The target was the FlgD/Vpr Ig-like domain-containing protein from Marinimicrobia bacterium.

Target sequence: MVSYSLPPKPPSGAFDVRFSGDWKYCNNNCEIEVLNTSGTLNFTYDLSEQVEQIWILTSMSGKSYELEDSGEITIPSEEKYFLTKKATVPISFSLHQNYPNPFNPVTNIRYDLQNNQHVTLTIYDLNGREINRLVNKNQPTGHKSTQWNATDMQGNPVSAGVYLYQIQAGAFIETRKMVLLK

Starting minibinder sequence: QLTPTQFAILLFNEFDDEDSEVESVRLLGKNKVRIRYIVNGRYFRLIRRFDKNGKLKEPSEEEEIDEDDD

Computed backbone of the complex, before any changes:
């Protein structure tokens, strides 16, 4: 008697790969082995929860296929495939809302650089006092992240309250609010 | 004669009350600012321009947006 159970839902941000009843989670790079290699293979994929993320399916022979949104492809059968995320360049500069918010005492601040820039990312209190500088360096294009642990430049914990974080990357200047809890 | 930082701090202090709050302030050149703010759970984007003396110019450009809009 063969028992069957529903596979668990993949983690958020992971690509769900199913082949002949097998489950595989793919975050960045993964390998797919095919047991029956005659004829053609049909891949059905659903990336609708990974908005604007393209994945590349590459065969052992070096053929590659771009997968976006959801769909179906029929390709020559091969013994092995590789599934990777396509590297992306941000369309624009951006400063994202910190996460978590409110936070205690650690939060992550993400930002995007459309090109190479000298970046400063500075924490202020509501009186305009500079509390900390999390980033002060040249950075290449890409999606960036930094962390604040609710300490000042000397490493001392700061009080609960509202803080501002400001990015400057060339002409791009943006300020956002975050809330520290105790 | 405010720096971009001082201007942002002013906005976050002066427009943050029980019913409304500033969410983000982006500088769009020397005298133009994009402000995202919330009023009673509704999101808005406001474009403001200033003359060389720091005075607010009209007309302002305001639009209700979704939380995830730019």
């Amino acid at each position: 008697m063969v028992s069957y159970s529903l596979p668990p839902k993949p983690p958020s941000g992971a690509f769900d790969v199913r082949f002949s009843g097998d489950w595989k989670y793919c975050n960045n790079n993964c390998e797919i082995e095919v047991l029956n290699t005659s004829g053609t293979l049909n891949f059905t994929y659903d990336l609708s929860e990974q908005v604007e993320q393209i994945w590349i399916l590459t065969s052992m022979s070096g053929k590659s296929y771009e997968l976006e949104d959801s769909g179906e492809i029929t390709i020559p059968s091969e013994e092995k495939y590789f599934l990777t995320k396509k590297a992306t360049v941000p369309i624009s500069f951006s400063l994202h809302q910190n996460y978590p918010n409110p936070f205690n005492p650690v939060t992550n601040i993400r930002y995007d650089l459309q090109n190479n820039q000298h970046v400063t990312l500075t924490i202020y209190d509501l009186n305009g006092r500079e509390i900390n500088r999390l980033v002060n360096k040249n950075q290449p294009t890409g999606h960036k992240s930094t962390q604040w642990n609710a300490t000042d430049m000397q490493g001392n914990p700061v009080s609960a309250g509202v803080y501002l974080y400001q990015i400057q990357a060339g002409a791009f200047i943006e300020t956002r609010k975050m809330v520290l809890l105790k | 004669q405010l720096t971009p930082t001082q201007f942002a701090i002013l906005l976050f202090n002066e427009f943050d009350d029980e019913d409304s709050e500033v969410e983000s302030v982006r500088l769009l050149g020397k005298n133009k600012v994009r402000i995202r703010y919330i009023v009673n759970g509704r999101y808005f984007r406001l474009i403001r321009r200033f003359d060389k003396n720091g005075k607010l110019k009209e007309p302002s450009e305001e639009e209700e947006i979704d939380e995830d809009d730019d």

All structures and changes in binding described here were computed, and none was confirmed by measurement.

The first variant changed R to E at position 36, in the binder's second strand. The mutation seemed to leave predicted affinity where it was. R36 had sat near the target's R176, positive beside positive, but E36 sat near the target's E174, negative beside negative. Reversing the charge apparently traded one repulsion for another. The starting design remained the template, the best design so far and the one on which the next mutation was made.

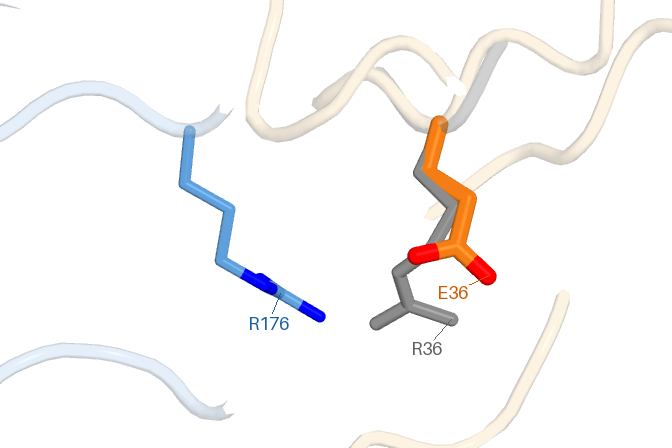
R to E at binder position 36 near the target's R176, with the old side chain in gray, the new one in orange and target residues in blue. In every panel, a dashed line is a polar contact in that particular model; the text counts only contacts that most of the models share.

The variant with D to W at position 16, in a binder loop, was scored, and the computed verdict was inconsequential. D16 had formed a salt bridge with the target's K177, whereas the tryptophan found no stable contact with the target. The bridge looked dispensable, perhaps because the binder's E21 also paired with that lysine. The template was kept.

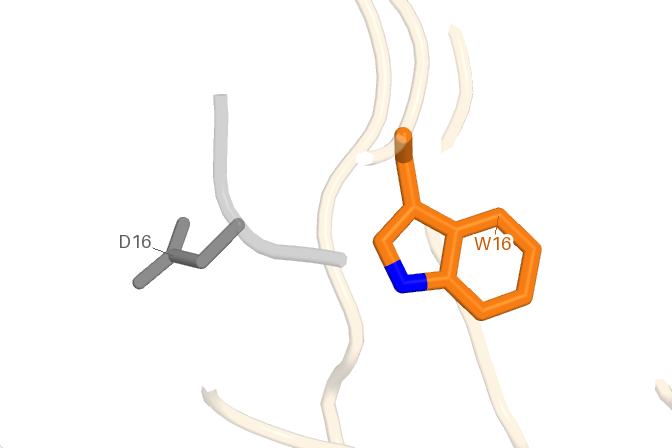
D to W at binder position 16, with the old binder laid onto the new pose and no target residue close enough to draw.

After R to F at position 26, in the binder's first strand, predicted affinity was far lower. R26 had done two jobs, lying against the target's F172 and E174 while forming a salt bridge with E174. Arginine suits such a spot because its long stem can pack while its tip carries a charge. Phenylalanine offers only packing, and the variant could not be placed on the target with confidence. The mutation was discarded.

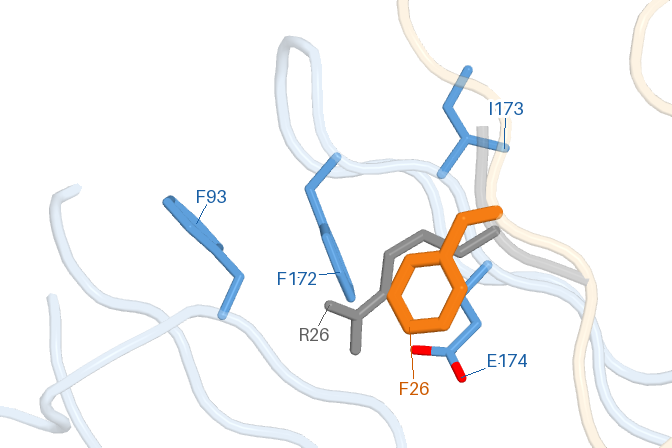
R to F at binder position 26, with the target's F93, F172, I173 and E174.

The binder bearing R to M at position 34, in the second strand, was predicted to perform like the template. R34 had made its own salt bridge with the target's E174, and the uncharged methionine made no lasting contact. This suggested that the two binder arginines paired with E174 were unequal, with R34 the easier to spare. The template did not change.

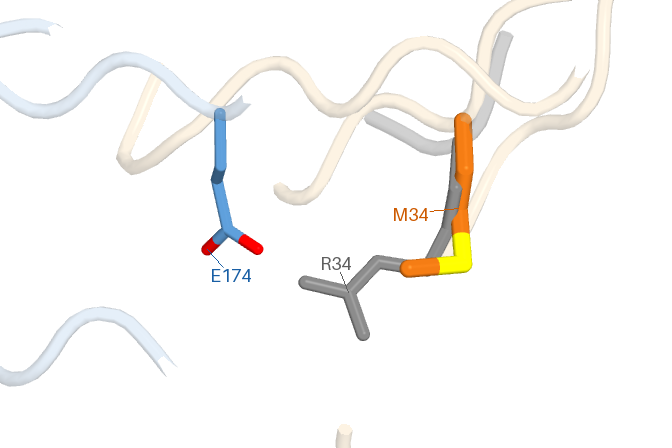
R to M at binder position 34, with the target's E174.

With D to E introduced at position 16, the binder's modelled affinity held steady. The longer acid preserved the salt bridge to the target's K177, while elsewhere the binder's N13 lost its hydrogen bond to the backbone of the target's L126. Neither the extra reach nor that loss appeared to matter much, and D16 stayed.

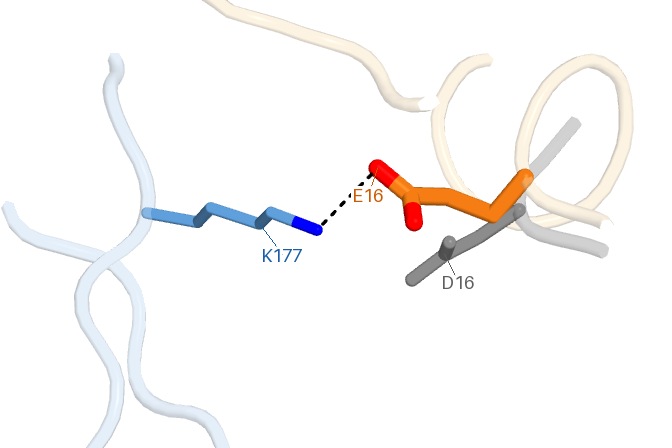
D to E at binder position 16, with the target's K177.

Introducing R to W at position 26 was predicted to lower binding sharply. Tryptophan has a broad surface for packing, but it could not replace arginine's charge pairing with the target's E174. As with phenylalanine, no reliable bound arrangement emerged, so there were no new contacts to interpret. Having the target's aromatic F172 nearby was evidently not enough to make a ring welcome, and R26 was retained.

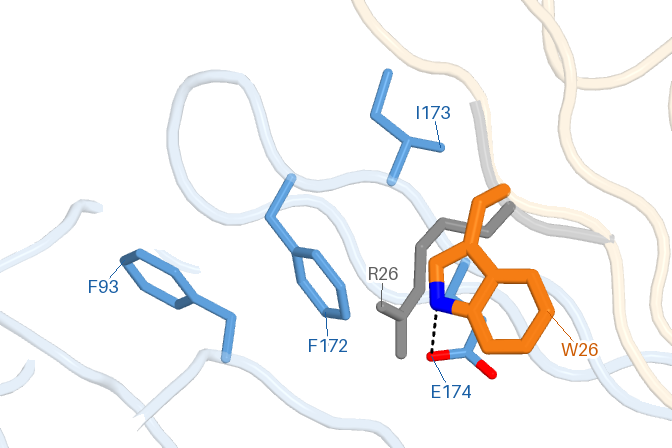
R to W at binder position 26, with the target's F93, F172, I173 and E174.

A change of R to V at position 26 appeared to leave predicted affinity lower. Valine still rested against the target's E174, but the short, neutral side chain gave up both the salt bridge and the contact with the target's F172. Since a small residue also fared poorly, excess bulk was unlikely to be the whole problem at this position. The variant was set aside.

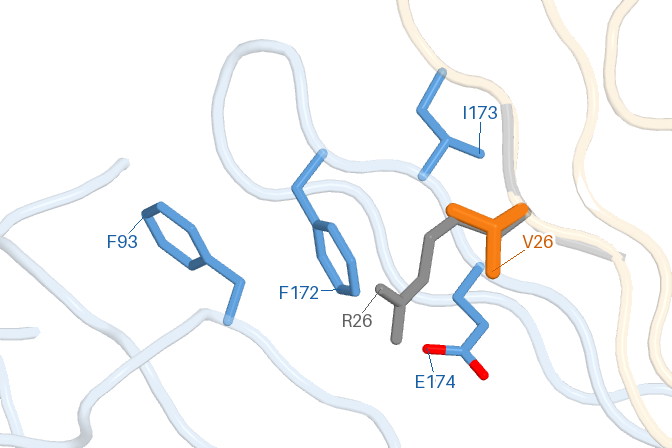
R to V at binder position 26, with the target's F93, F172, I173 and E174.

Scoring E to N at position 21, in the first strand, returned a prediction of no real change. E21 had lain against the target's K177 and formed a salt bridge with it. Asparagine replaced these contacts with a hydrogen bond to the same lysine. A neutral polar partner seemed adequate here, but it offered no advantage, so the template stood.

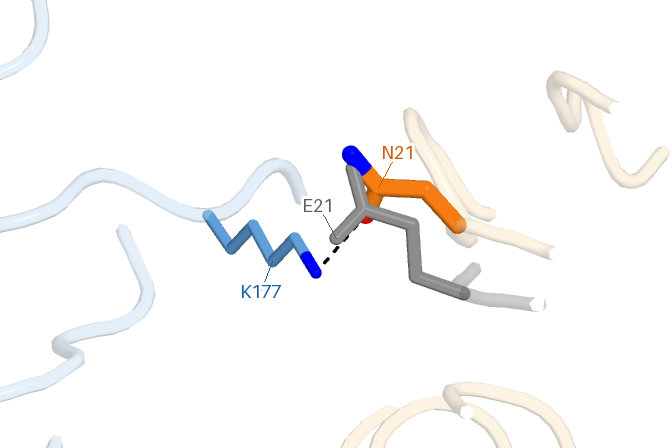
E to N at binder position 21, with the target's K177.

After E to T at position 23, also in the first strand, computed affinity was about the same. E23 had only grazed the target's Q97, T175, R176 and K177, and threonine brushed the last three just as lightly. Although the glutamate was near two positive residues, it had formed no salt bridge, so there was probably little to lose. The mutation was not adopted.

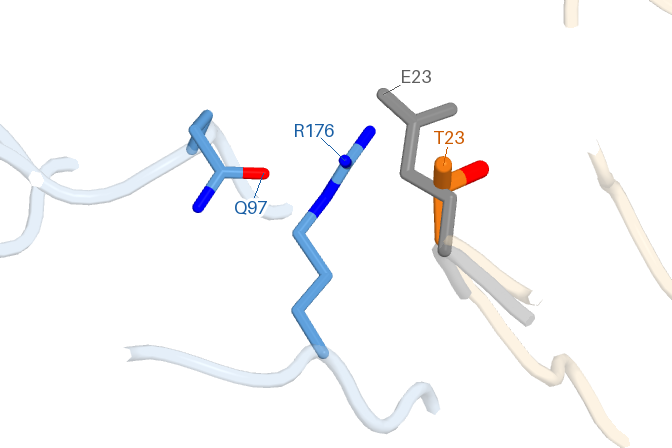
E to T at binder position 23, with the target's Q97 and R176.

The binder carrying R to N at position 26 underperformed the template in the prediction. Asparagine packed against the target's E174 and hydrogen-bonded to it, but lacked the salt bridge and no longer reached the target's F172. A hydrogen bond thus seemed a poor substitute here. Every replacement at this position had removed both the positive charge and the long flexible stem, so their contributions could not be separated. R26 again stayed.

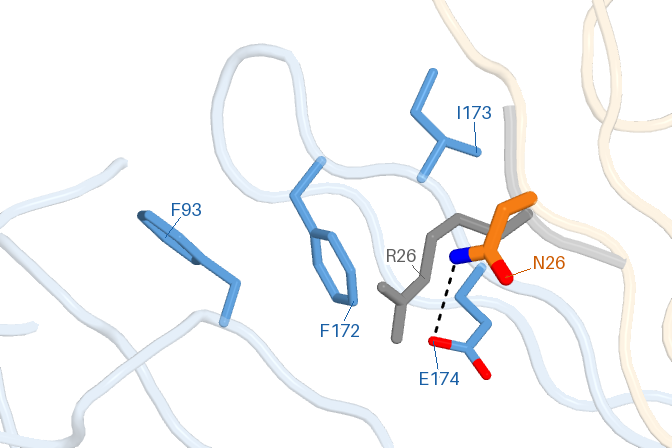
R to N at binder position 26, with the target's F93, F172, I173 and E174.

With E to D at position 21, predicted affinity stayed level. Aspartate, shorter by one carbon, kept the salt bridge with the target's K177 but no longer packed against it. That packing apparently contributed little, and the template was left as it was.

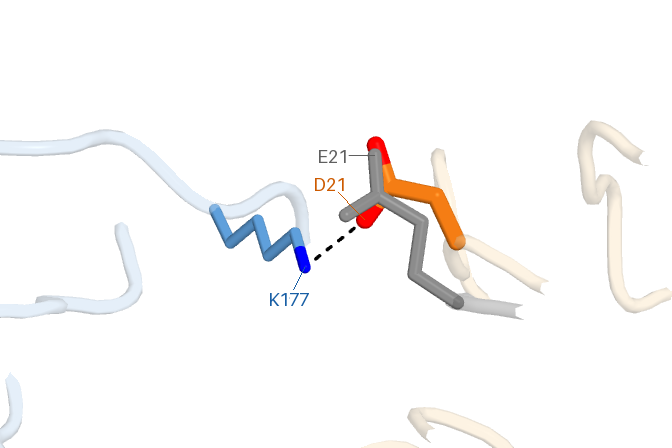
E to D at binder position 21, with the target's K177.

Introducing E to S at position 21 was expected to leave binding intact. Serine's small hydroxyl group made a hydrogen bond to the target's K177 in place of glutamate's salt bridge and packing. Lysine is flexible and can meet partners of different lengths, which may explain how it accommodated each of these polar residues. The variant was not carried forward.

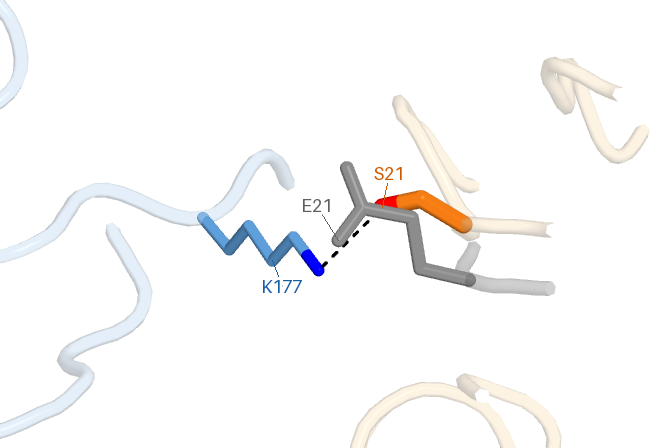
E to S at binder position 21, with the target's K177.

It seemed that F to R at position 12, in the binder's first helix, left modelled affinity lower. F12 had nestled against the target's L164, T175, R176 and K177. Arginine kept contact with L164 and K177 only, and brought a positive charge close to that lysine. The binder's I9 also lost contact with the target's G128, and its N13 lost the hydrogen bond to the target's L126. A neutral ring can lie on both a leucine and the hydrocarbon stems of basic residues, so poorer packing and charge repulsion probably shared the blame. F12 was kept.

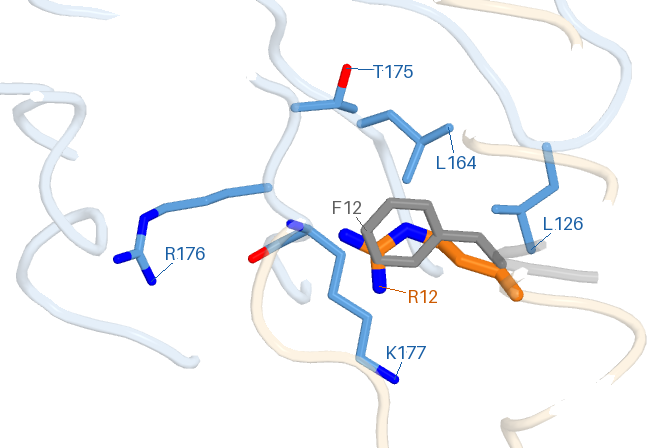
F to R at binder position 12, with the target's L126, L164, T175, R176 and K177.

The variant with E to G at position 21 was scored as making no appreciable difference to predicted binding. Glycine has no side chain, and no persistent contact with the target remained at this position. This was the strictest test of E21's bridge to the target's K177, and it implied that even the hydrogen bonds made by asparagine and serine had been optional. The template was unchanged.

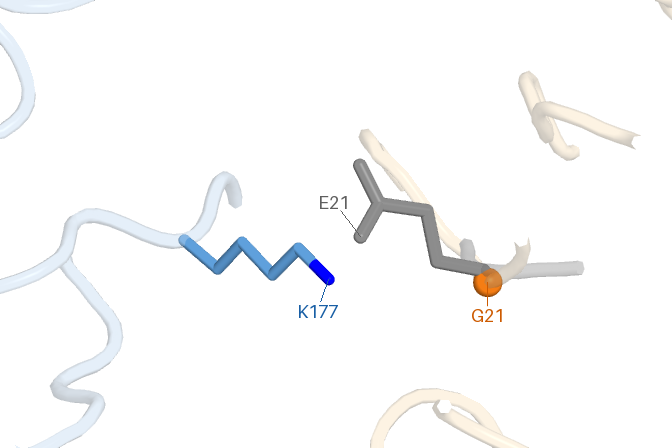
E to G at binder position 21, with the target's K177.

After L to M at position 27, in the first strand, predicted affinity was far higher. Like leucine, methionine packed against the target's I173 and shared a backbone hydrogen bond with it, the kind that joins neighboring strands. The one new contact lay elsewhere, a hydrogen bond from the binder's T5 to the target's Y124. Unbranched and flexible, methionine may have fitted I173 more comfortably, but the contacts alone did not explain so large a gain. This variant became the template.

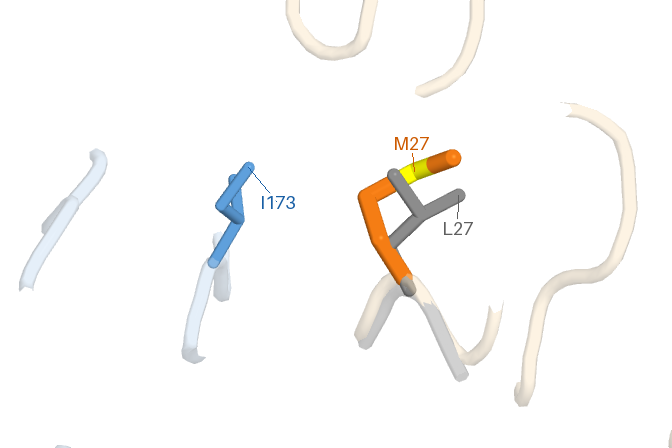
L to M at binder position 27, with the target's I173.

The binder bearing V to W at position 22, in the first strand, was predicted to underperform the new template. Valine had only skimmed the target's K177, whereas tryptophan lay against the target's L164, T175, R176 and K177, the patch that the binder's F12 had occupied. F12 lost L164 and picked up the target's L126 and V162 instead. The binder's T5 also lost its hydrogen bond to the target's Y124, and its I9 parted from the target's G128. The new ring probably competed with F12 and unsettled the helix, showing how added contacts can cost existing ones. The mutation was dropped.

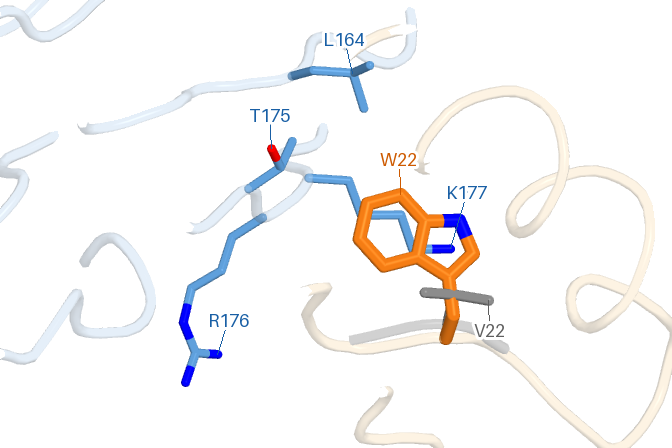
V to W at binder position 22, with the target's L164, T175, R176 and K177.

With T to I introduced at position 5, in the first helix, computed affinity rose. Threonine had packed against the target's Y124 and hydrogen-bonded to both Y124 and Q166, while isoleucine kept only the packing. Nearby, the binder's I9 exchanged contact with the target's G128 for N127, its F12 left the target's T175, and its N13 lost the bond to the target's L126. A larger nonpolar side chain against the tyrosine plausibly outweighed these losses, since hydrogen bonds often add little when water can supply them too. The variant, carrying both I5 and M27, became the template.

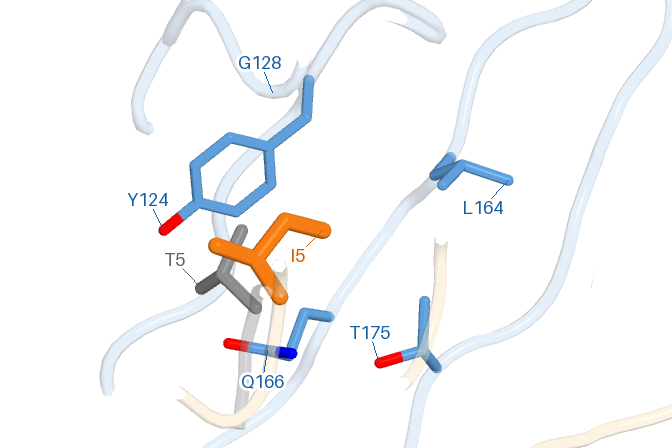
T to I at binder position 5, with the target's Y124, G128, L164, Q166 and T175.

Introducing F to W at position 12 was predicted to leave binding much as it was. Tryptophan kept phenylalanine's contacts with the target's L164, R176 and K177 and regained T175. The binder's I9 returned from the target's N127 to G128, and its S24 lost a hydrogen bond to the target's E174. The patch seemed to accept either aromatic ring, in contrast to arginine, but extra size brought no net benefit. F12 remained.

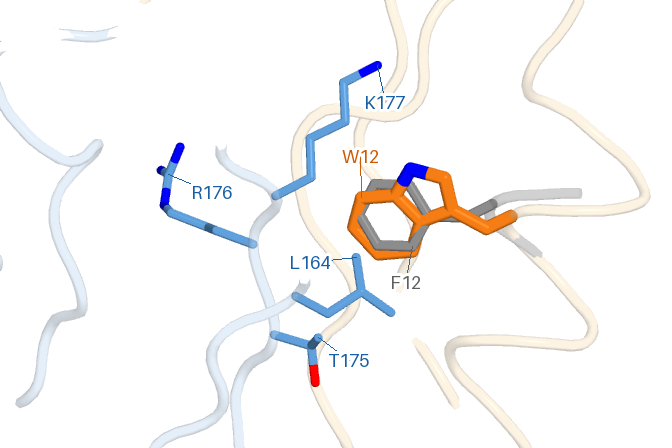
F to W at binder position 12, with the target's L164, T175, R176 and K177.

The best design overall carried two mutations, L to M at position 27 and T to I at position 5. It was predicted to bind far better than the starting design, and its interface was modelled with confidence.

Final minibinder sequence: QLTPIQFAILLFNEFDDEDSEVESVRMLGKNKVRIRYIVNGRYFRLIRRFDKNGKLKEPSEEEEIDEDDD

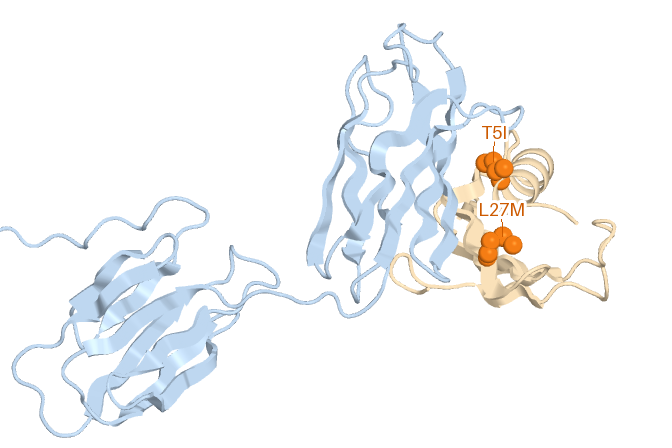
The whole final complex, with the target in pale blue, the binder in pale orange and the side chains changed at positions 5 and 27 as orange spheres.

Taken together, the predictions favored a binder that laid a strand alongside the target's strand, with binder residues V25 and M27 making backbone hydrogen bonds to the target's T175 and I173. On that strand they preferred methionine to leucine at position 27, against the target's I173, and arginine at position 26, where it reached both the target's F172 and E174. On the helix they favored nonpolar packing: isoleucine at position 5 against the target's Y124, and an aromatic residue at position 12 against the target's L164, R176 and K177.

Binder positions 16, 21, 23, 34 and 36 tolerated the mutations tried, though only one at a time, so the salt bridges from D16, E21 and R34 were not shown to be dispensable together. The predictions argued against aromatic or short neutral replacements for the binder's R26, against a positive charge at position 12 beside the target's K177, and against a bulky residue at position 22 that would crowd the patch already filled by the binder's F12.